An antibody Fv against a ketopantoate reductase N-terminal domain

The starting design is an antibody Fv that sits across loops and a short strand of its target, a ketopantoate reductase N-terminal domain-containing protein from Actinomycetes. All structures and binding effects here are computed, and none has been measured.

Target sequence: MTESPWSVAVVGPGGVGGLVGALLTRAGHPVVYVARPDTVAALTASGLDVSSVQYGDFHVPAAAVPRLASPVDVCVVAVKATTLGAALDCVPAQVLGDSLLLPLLNGVDHMTVLRRSFPAA

Starting design: VH: QVQLQQSGAEVKKPGESLKISCKGSGYDISVSWVGWVRQMPGKGLEWMGIIHAMFPYIRYSPSFQGQVTISADKSISTAYMQWSSLKASDTAMYYCARIGRRRSRGRRLRGHPVSDIWGQGTMVTVSS VL: DIQMTQSPSTLSASVGDRVTITCRASQSISDYLAWYQQKPGKAPKLLIYQASSLESGVPSRFSGSESGTEFTLTISSLQPDDFATYYCQQSLSYDFTFGQGTKLEIK

Here is the predicted structure of the unmutated complex.
């Protein structure tokens, strides 16, 4: 890849968030998940196994933190609207700075949004 | 005070190994990118590579890929550069630097990476 | 990779002079360009980021500009403290290529 990789935080490593982060990791981007402490422990210990008809089966290592402490280029928000406030408390505005926020909502084509933001992924 | 403290000067012979350190003081280096820069005697600055310990993620400059190893130990807030077999041409000053971000003027997609805090440098001398 | 070609290699000037140092990128880097000052035996110091934005604490006699792939650092009235070596650095690619440096000497 001739361009610099984009650093990415994924808030909410559920099904969609997990897949998006895993695809970005496979494409060579630095990815960290922001999640509840028990999910952080599981991801840190085991990484992420993807089983996808569209993208195949693969494994990636998964870095995770309960609260974002380092700036990133892109912050993908993959939580339901009902938990958004609590999730955003884990990504302080002063840490995000100029980060691009990409909200993923139910019923939205998340891959289309990501390809507009990350054409190499 | 936020500082990067590098290990002391080294005098080595060709073929010996070496590991030099860059320790964050007043901050945790795992929350930022740390870069490495070589300056040969009387010469300019050369970018060697970058590490972020959180991901983790390491990227080498093409000229230095396979020539050195960059690593970090988060538990002691320290980044390292390591040679398995030194050459006389490795004689240089080696700096580590924190890569900070500055807010973009206008409507840019991301901030501007800058080397905003530098270590004092580690002089490495390799001679027979 | 992105090459940064810096000129001149050496510049002799007197206190009070206006000096200009030029850096050309081998491809478009937008405004992802920084300037550094280095004095003998010292680590480099950030002067300018985003081609023309002054780092906090840097005197206003320093300025930067861009035109296409050409970038300039200007010192409007040279002071004794300004005799040093200056480097440009691209920050678009994480290979963060430096120019070869411009040594600014007392005439």
């Amino acid at each position: 890849m001739t361009e610099s990789p984009w650093s990415v935080a994924v808030v909410g490593p559920g099904g969609v968030g997990g897949l998006v982060g895993a695809l970005l990791t496979r494409a060579g981007h630095p990815v960290v998940y922001v999640a509840r402490p028990d999910t952080v422990a599981a991801l840190t210990a085991s990484g992420l196994d993807v089983s996808s008809v569209q993208y195949g089966d693969f494994h990636v290592p998964a870095a995770a933190v309960p609260r974002l402490a380092s700036p990133v280029d892109v912050c993908v928000v993959a939580v339901k609207a009902t938990t958004l406030g609590a999730a955003l408390d884990c990504v302080p505005a002063q840490v995000l700075g100029d980060s691009l926020l990409l909200p993923l909502l139910n019923g939205v084509d998340h891959m289309t949004v990501l390809r507009r933001s990350f054409p190499a992924a | 005070q936020v500082q990067l403290q590098q290990s002391g000067a080294e005098v080595k012979k060709p073929g010996e190994s070496l590991k030099i350190s860059c320790k964050g003081s007043g901050y945790d280096i795992s929350v930022s990118w740390v870069g490495w820069v070589r300056q040969m005697p009387g010469k300019g600055l050369e970018w060697m590579g970058i590490i972020h310990a959180m991901f983790p993620y390491i990227r080498y400059s093409p000229s230095f890929q396979g020539q050195v190893t960059i690593s970090a130990d988060k538990s002691i807030s320290t980044a390292y550069m390591q040679w398995s077999s030194l050459k006389a041409s490795d004689t240089a000053m080696y700096y580590c630097a924190r890569i900070g971000r500055r807010r973009s003027r206008g409507r840019r997609l991301r901030g501007h990476p800058v080397s905003d805090i530098w270590g004092q440098g580690t002089m490495v001398t390799v001679s027979s | 990779d992105i090459q940064m070609t810096q000129s001149p290699s050496t510049l002799s000037a007197s206190v009070g002079d206006r000096v200009t140092i030029t850096c050309r990128a081998s491809q478009s880097i937008s405004d992802y360009l920084a300037w550094y000052q280095q004095k003998p035996g010292k680590a480099p110091k950030l002067l300018i980021y985003q081609a023309s934005s002054l780092e906090s604490g840097v005197p206003s006699r320093f300025s930067g500009s861009e035109s296409g792939t050409e970038f300039t650092l200007t010192i409007s009235s040279l002071q004794p403290d300004d005799f040093a070596t200056y480097y440009c650095q691209q920050s678009l690619s994480y290979d963060f290529t430096f120019g070869q440096g411009t040594k600014l000497e007392i005439k």

Numbering runs sequentially along each chain, with no antibody scheme. Binder residues are marked HC (heavy chain) or LC (light chain), and unmarked residues are the target's.

In CDR-H1, HC V31 lies against A69 and S70, and HC W33 against P30. In CDR-H2, HC H52 hydrogen-bonds to S70, while HC M54, HC F55 and HC Y57 cover a largely nonpolar patch around P30, V31 and V32. In CDR-H3, HC R101 and HC R110 form salt bridges with D73, HC R103 pairs with D98, and HC L109 rests on W6. In CDR-L3, LC L92 and LC Y94 make backbone hydrogen bonds to S4. This design begins as the current lead, and each variant is built on the current lead and compared with it.

How does HC M54E rate as a change to binding? It is predicted to be very harmful. The methionine lies against V32 and S70, whereas the glutamate variant cannot be placed reliably on the target. A likely reason is that a carboxylate pays to shed water beside a valine, which offers no compensating charge.

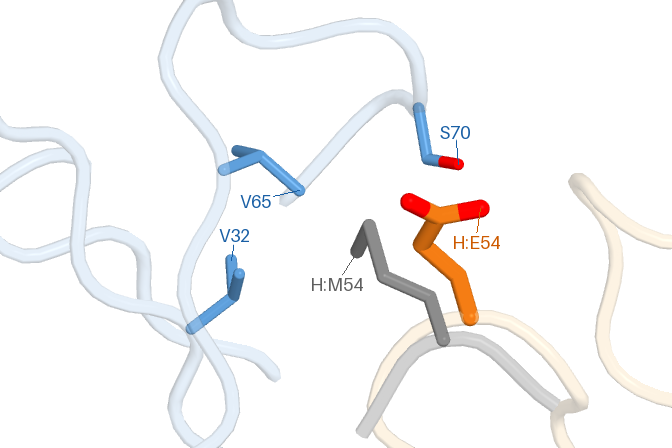
HC M54E is shown near V32, V65 and S70, with the old side chain gray, the new one orange and target residues blue. Only one of the repeated predictions is pictured each time, with dashes for its possible hydrogen bonds; a bond that most other predictions lack is treated as absent in the text.

Is HC F55M likely to harm binding? Yes, the predicted loss is large. The phenylalanine ring spans S7, P30, V31 and V32, and with methionine no dependable binding mode emerges. Both side chains are hydrophobic, so the patch probably needs the breadth and rigidity of the ring.

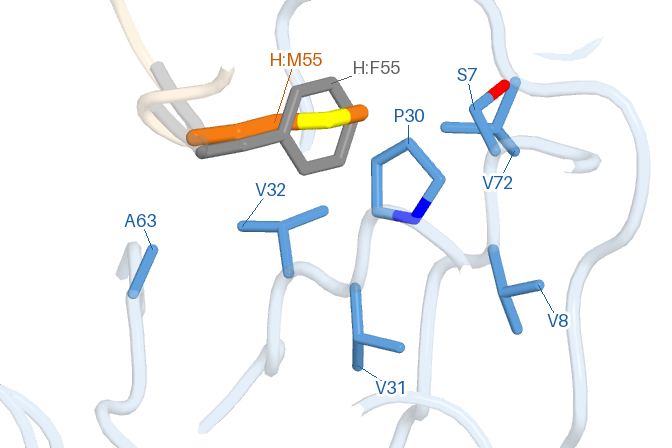
HC F55M is shown with S7, P30, V31 and V32.

Is the variant with HC M54E, HC G111I and LC S93N worse at binding than the current lead? Yes, it is predicted to be much worse, and its position is uncertain. HC G111 only grazes D98, and LC S93 only grazes T2 and S4. The glutamate is damaging by itself, so little can be learned about its companions.

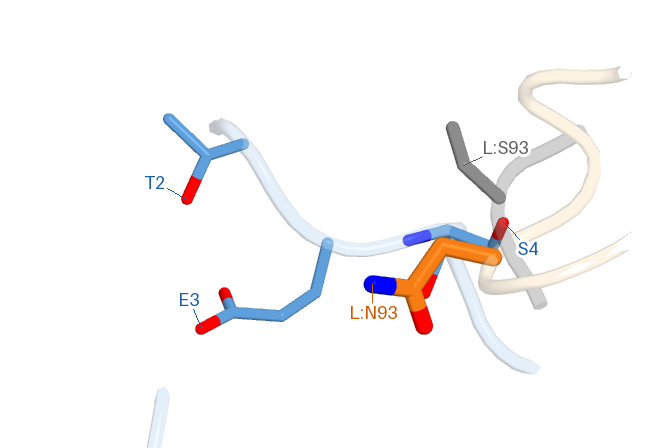
LC S93N is overlaid on the current lead's pose beside T2, E3 and S4.

Which binds more tightly, the current lead or a variant with HC S32D, HC Y57G, HC R110N and LC L92R? The current lead does, by a wide predicted margin, and the variant has no clear placement. Glycine removes the ring that covers P5 and P30, and asparagine cannot reproduce the salt bridge from HC R110 to D73. The other substitutions alter residues near S70 and S4. No single one can be blamed.

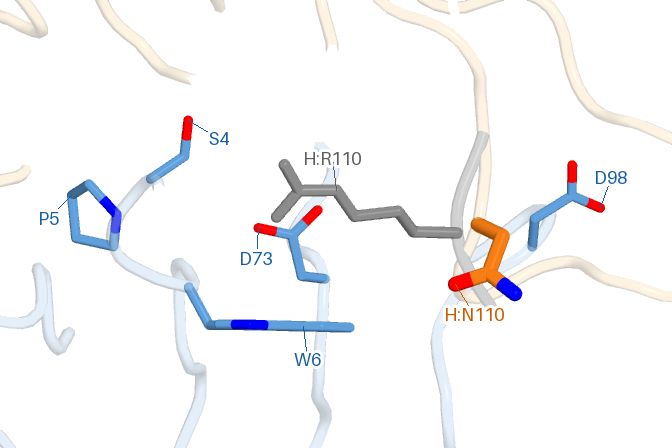
HC R110N is overlaid on the current lead's pose near W6 and D73.

What do HC F55Y, HC R103V and HC S104G do to the bound state? They are predicted to destabilise it severely, leaving the arrangement unresolved. Tyrosine brings a hydroxyl to the patch around V31 and V32, and valine gives up the charge that pairs with D98. Either could matter. HC S104 has no lasting contact, though glycine might loosen its loop.

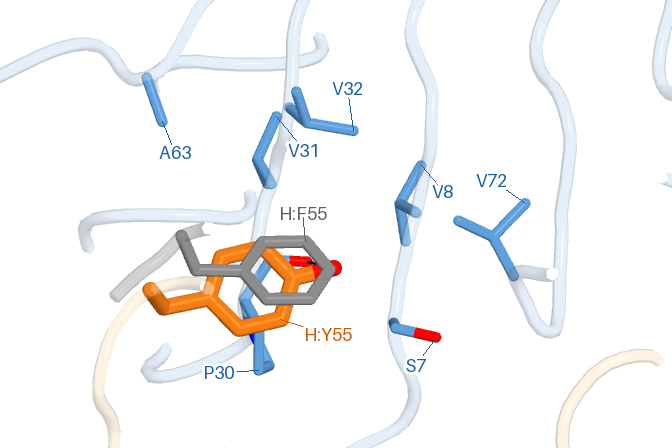
HC F55Y is shown with S7, P30, V31 and V32.

How do HC M54T, HC Y57A and HC S104K rate together? They are most likely very harmful, with no reliable complex predicted. Threonine has less reach than methionine toward V32 and S70, and alanine cannot cover P5 and P30 as tyrosine does. Lost packing is a plausible cause, although the lysine's effect cannot be separated out.

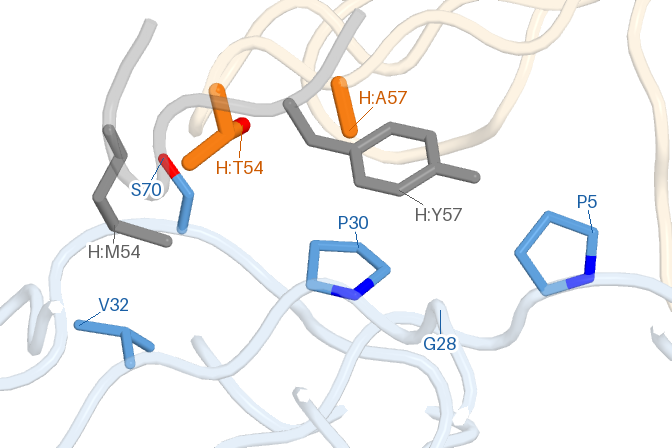
HC Y57A and HC M54T are shown with P5, P30, V32 and S70.

Is HC F55L likely to be harmful? Yes, predicted binding falls sharply, and the fit becomes uncertain. Leucine, like methionine, is nonpolar but lacks a flat face to lay across P30, V31 and V32. This strengthens the inference that shape matters here as well as hydrophobicity.

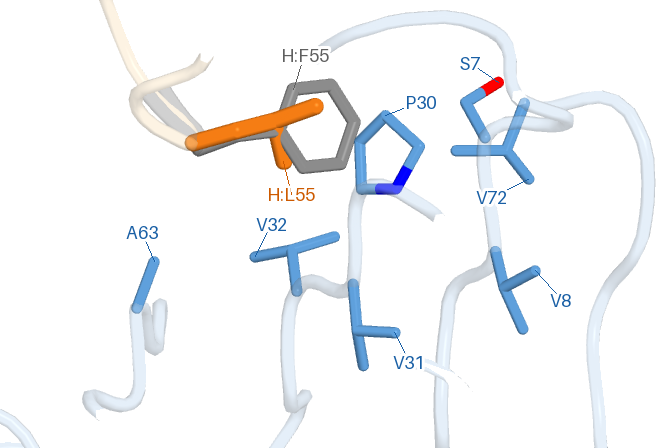
HC F55L is shown with S7, P30, V31 and V32.

Is the LC L92R variant a worse binder than the current lead? No, it is predicted to be better, and it becomes the current lead. Leucine offers a backbone hydrogen bond to S4. Arginine still bonds to S4 through its backbone, but also lies against M1 and forms a salt bridge with E3, which may explain the gain. The Fv shifts as well: HC W33 picks up P5, W6 and S7, while HC V31 and HC H52 lose their hold on the A69–S70 loop. The earlier loss in a variant containing this arginine therefore probably involves its other substitutions.

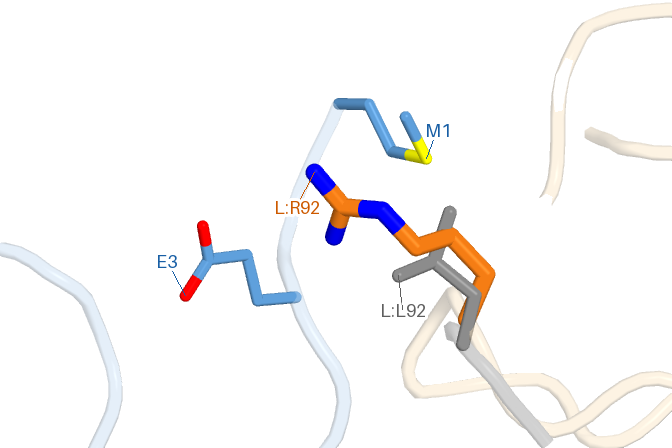
LC L92R is shown with M1 and E3, the previous binder overlaid on the new pose.

Which binds more tightly, the current lead or a variant with HC M54L, HC R59S, HC R103H and LC Q27Y? The prediction strongly favors the current lead and leaves the variant's placement in doubt. In the shifted pose, HC M54 only skims V32 and the S70–V72 stretch, while HC R59, HC R103 and LC Q27 just reach T2, D98 and M1, respectively. Such light contacts do not explain so large a loss.

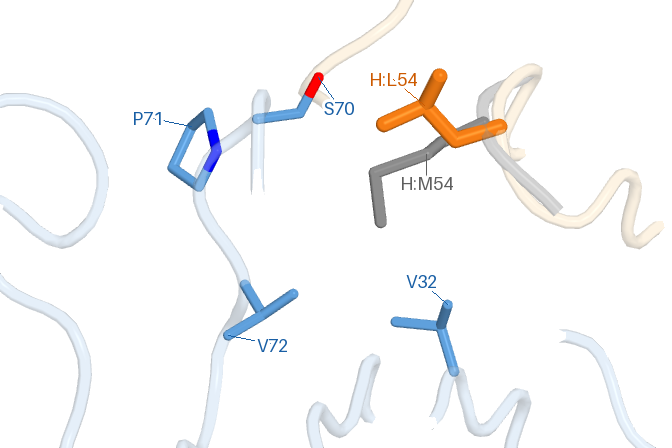
HC M54L is overlaid on the current lead's pose near V32, S70, P71 and V72.

How does HC M54E affect the bound state in this shifted pose? It is again predicted to destabilise it greatly, with no settled binding mode. Although the methionine now makes only glancing contact, V32, P71 and V72 still make a nonpolar neighborhood that probably disfavors an acid.

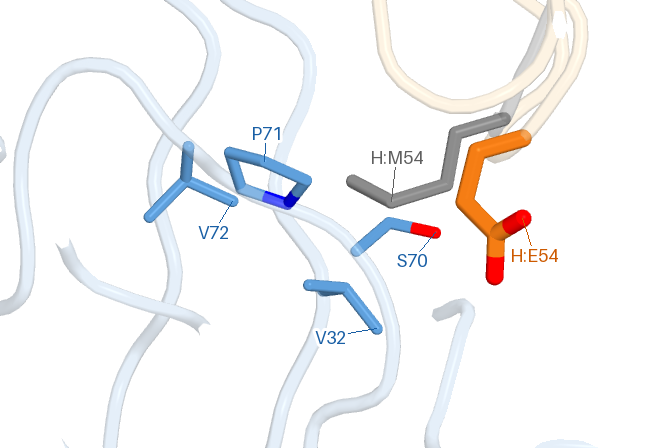
HC M54E is shown with V32, S70, P71 and V72.

How do HC F55H, HC Y57R, HC R110L and LC Y94M rate as a set? They are predicted to be very harmful, and the complex is poorly defined. Histidine and arginine make the surface facing P30 more polar, and the tyrosine that now bonds to the G28 backbone is gone. Leucine cannot keep the salt bridge that HC R110 makes with E3 in this pose, and methionine replaces the LC ring against T2. Any of these could contribute.

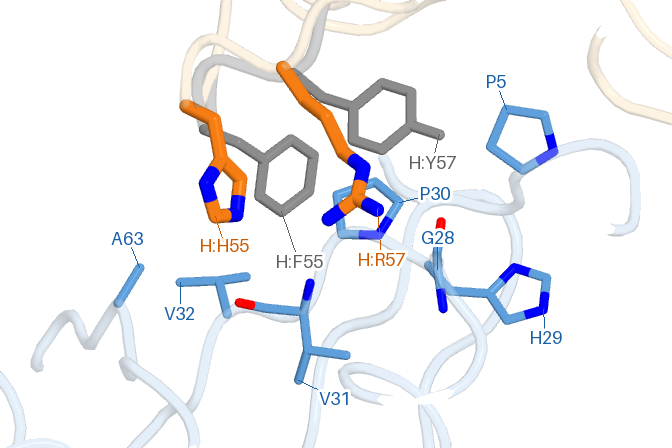
HC F55H and HC Y57R are overlaid on the current lead's pose near P5, G28, P30 and V32.

Are HC F55N, HC R110F and LC S93H likely to harm binding? Yes, heavily, according to a prediction that finds no trustworthy fit. Small, polar asparagine replaces the ring over P30–V32, phenylalanine removes the charge facing E3, and histidine adds bulk beside M1. The result fits the pattern at HC position 55 without isolating it.

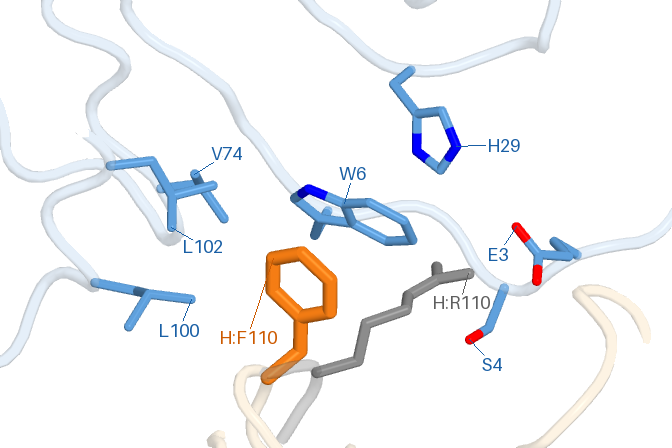
HC R110F is shown with E3, S4 and W6.

Is the variant with HC R110K, HC G111A, HC P113Y and LC S91T worse than the current lead? No, it is predicted to bind better, and all four substitutions carry forward. HC P113 only brushes S4, whereas the tyrosine lies against D73 and hydrogen-bonds to it. The lysine keeps contact with W6 but loses the E3 salt bridge. HC A111 and LC T91 have no steady contacts, so the LC S91 bond to S4 disappears. The Fv shifts again, restoring HC V31 and HC H52 at S70 and drawing HC W33 away from P5–S7. The tyrosine is an appealing explanation, but it is not tested alone.

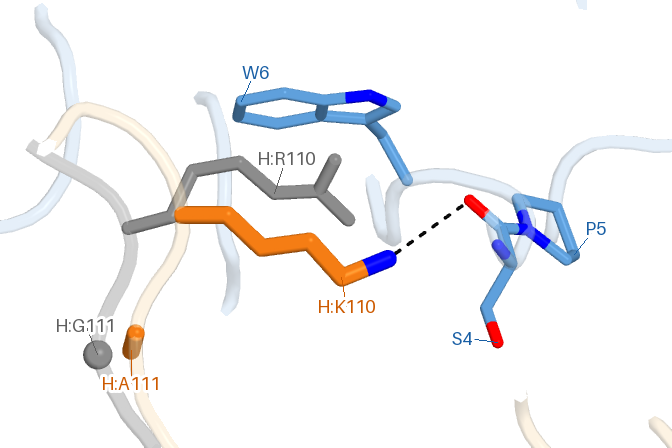
HC R110K and HC G111A are shown near S4, P5 and W6, the previous binder overlaid on the new pose.

Which binds more tightly, the current lead or a variant with HC M54E, HC F55L and HC Y57F? The current lead is expected to, by far, and the variant finds no convincing position. These substitutions rework the cover over P5, P30 and V32. The first two each cause large losses alone in earlier backgrounds, so the value of the tyrosine hydroxyl remains unknown.

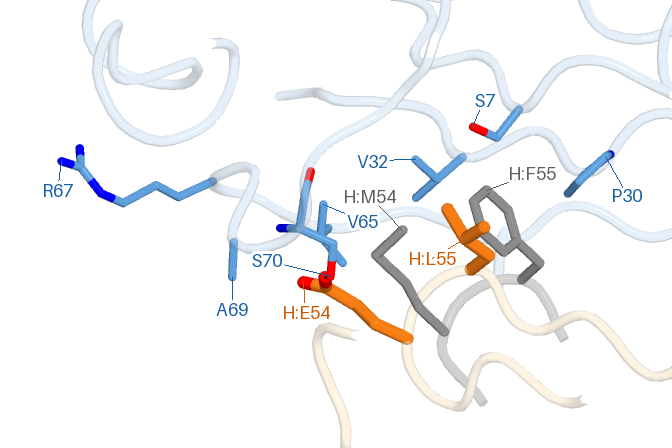
HC F55L and HC M54E are shown with S7, P30, V32 and S70.

What do HC K110R, LC R92L and LC Y94W do to the bound state? They are predicted to stabilise it greatly, and all are kept. Where lysine only rests on W6, arginine also forms a salt bridge with D73 and hydrogen-bonds to S4 and the P5 backbone, as its broad guanidinium group allows. LC R92 has by now only faint contact with E3 and S4, and leucine restores a backbone bond to S4. Tryptophan covers S4 and P5 as tyrosine does, but its backbone bonds to E3 instead of S4. HC R59 also settles against E3. The credit belongs to the set.

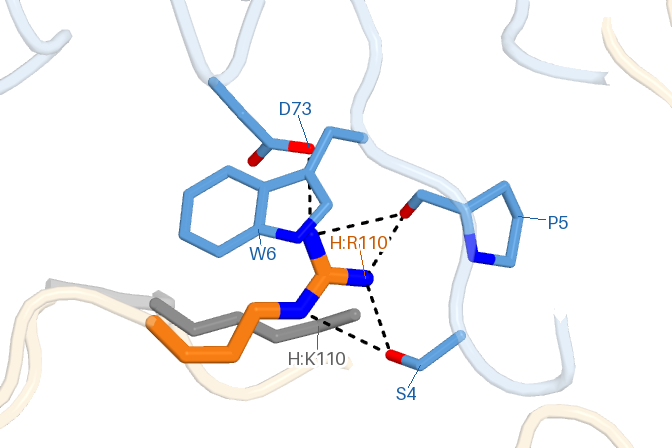
HC K110R is shown with S4, P5, W6 and D73.

This variant is the best overall, with a confidently modelled interface and far better predicted binding than the start. It differs from the start by HC G111A, HC P113Y, LC S91T and LC Y94W.

Final design: VH: QVQLQQSGAEVKKPGESLKISCKGSGYDISVSWVGWVRQMPGKGLEWMGIIHAMFPYIRYSPSFQGQVTISADKSISTAYMQWSSLKASDTAMYYCARIGRRRSRGRRLRAHYVSDIWGQGTMVTVSS VL: DIQMTQSPSTLSASVGDRVTITCRASQSISDYLAWYQQKPGKAPKLLIYQASSLESGVPSRFSGSESGTEFTLTISSLQPDDFATYYCQQTLSWDFTFGQGTKLEIK

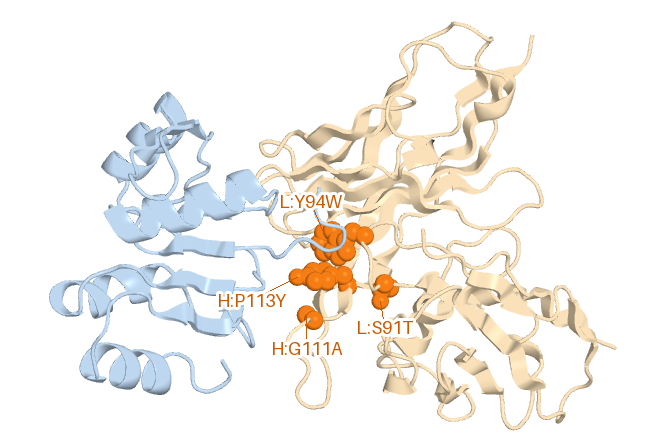
The final complex shows the target in pale blue, the binder in pale orange and side chains that differ from the start as orange spheres.

The predictions favor a nonpolar cover over the target's P30–V32 patch, with phenylalanine at HC 55 and methionine at HC 54. They disfavor aliphatic replacements for that ring and glutamate at HC 54. Tyrosine at HC 57 also looks worth keeping, though it is only ever changed in combination. HC V31 and HC H52 hold the neighboring S70 loop.

At the acidic D73 and D98, the predictions favor positive charges and hydrogen-bond donors: arginines at HC 101 and HC 110, tyrosine at HC 113, and arginine at HC 103 alongside D98. Every variant that removes the charge at HC 103 or HC 110 fares badly, though always with other substitutions present. Along the target's N-terminus, the favored design uses backbone hydrogen bonds from LC 92, tryptophan at LC 94 over S4 and P5, and HC R59 against M1–E3. Arginine at LC 92 is predicted to help in a pose where it reaches E3, but the best design does without it.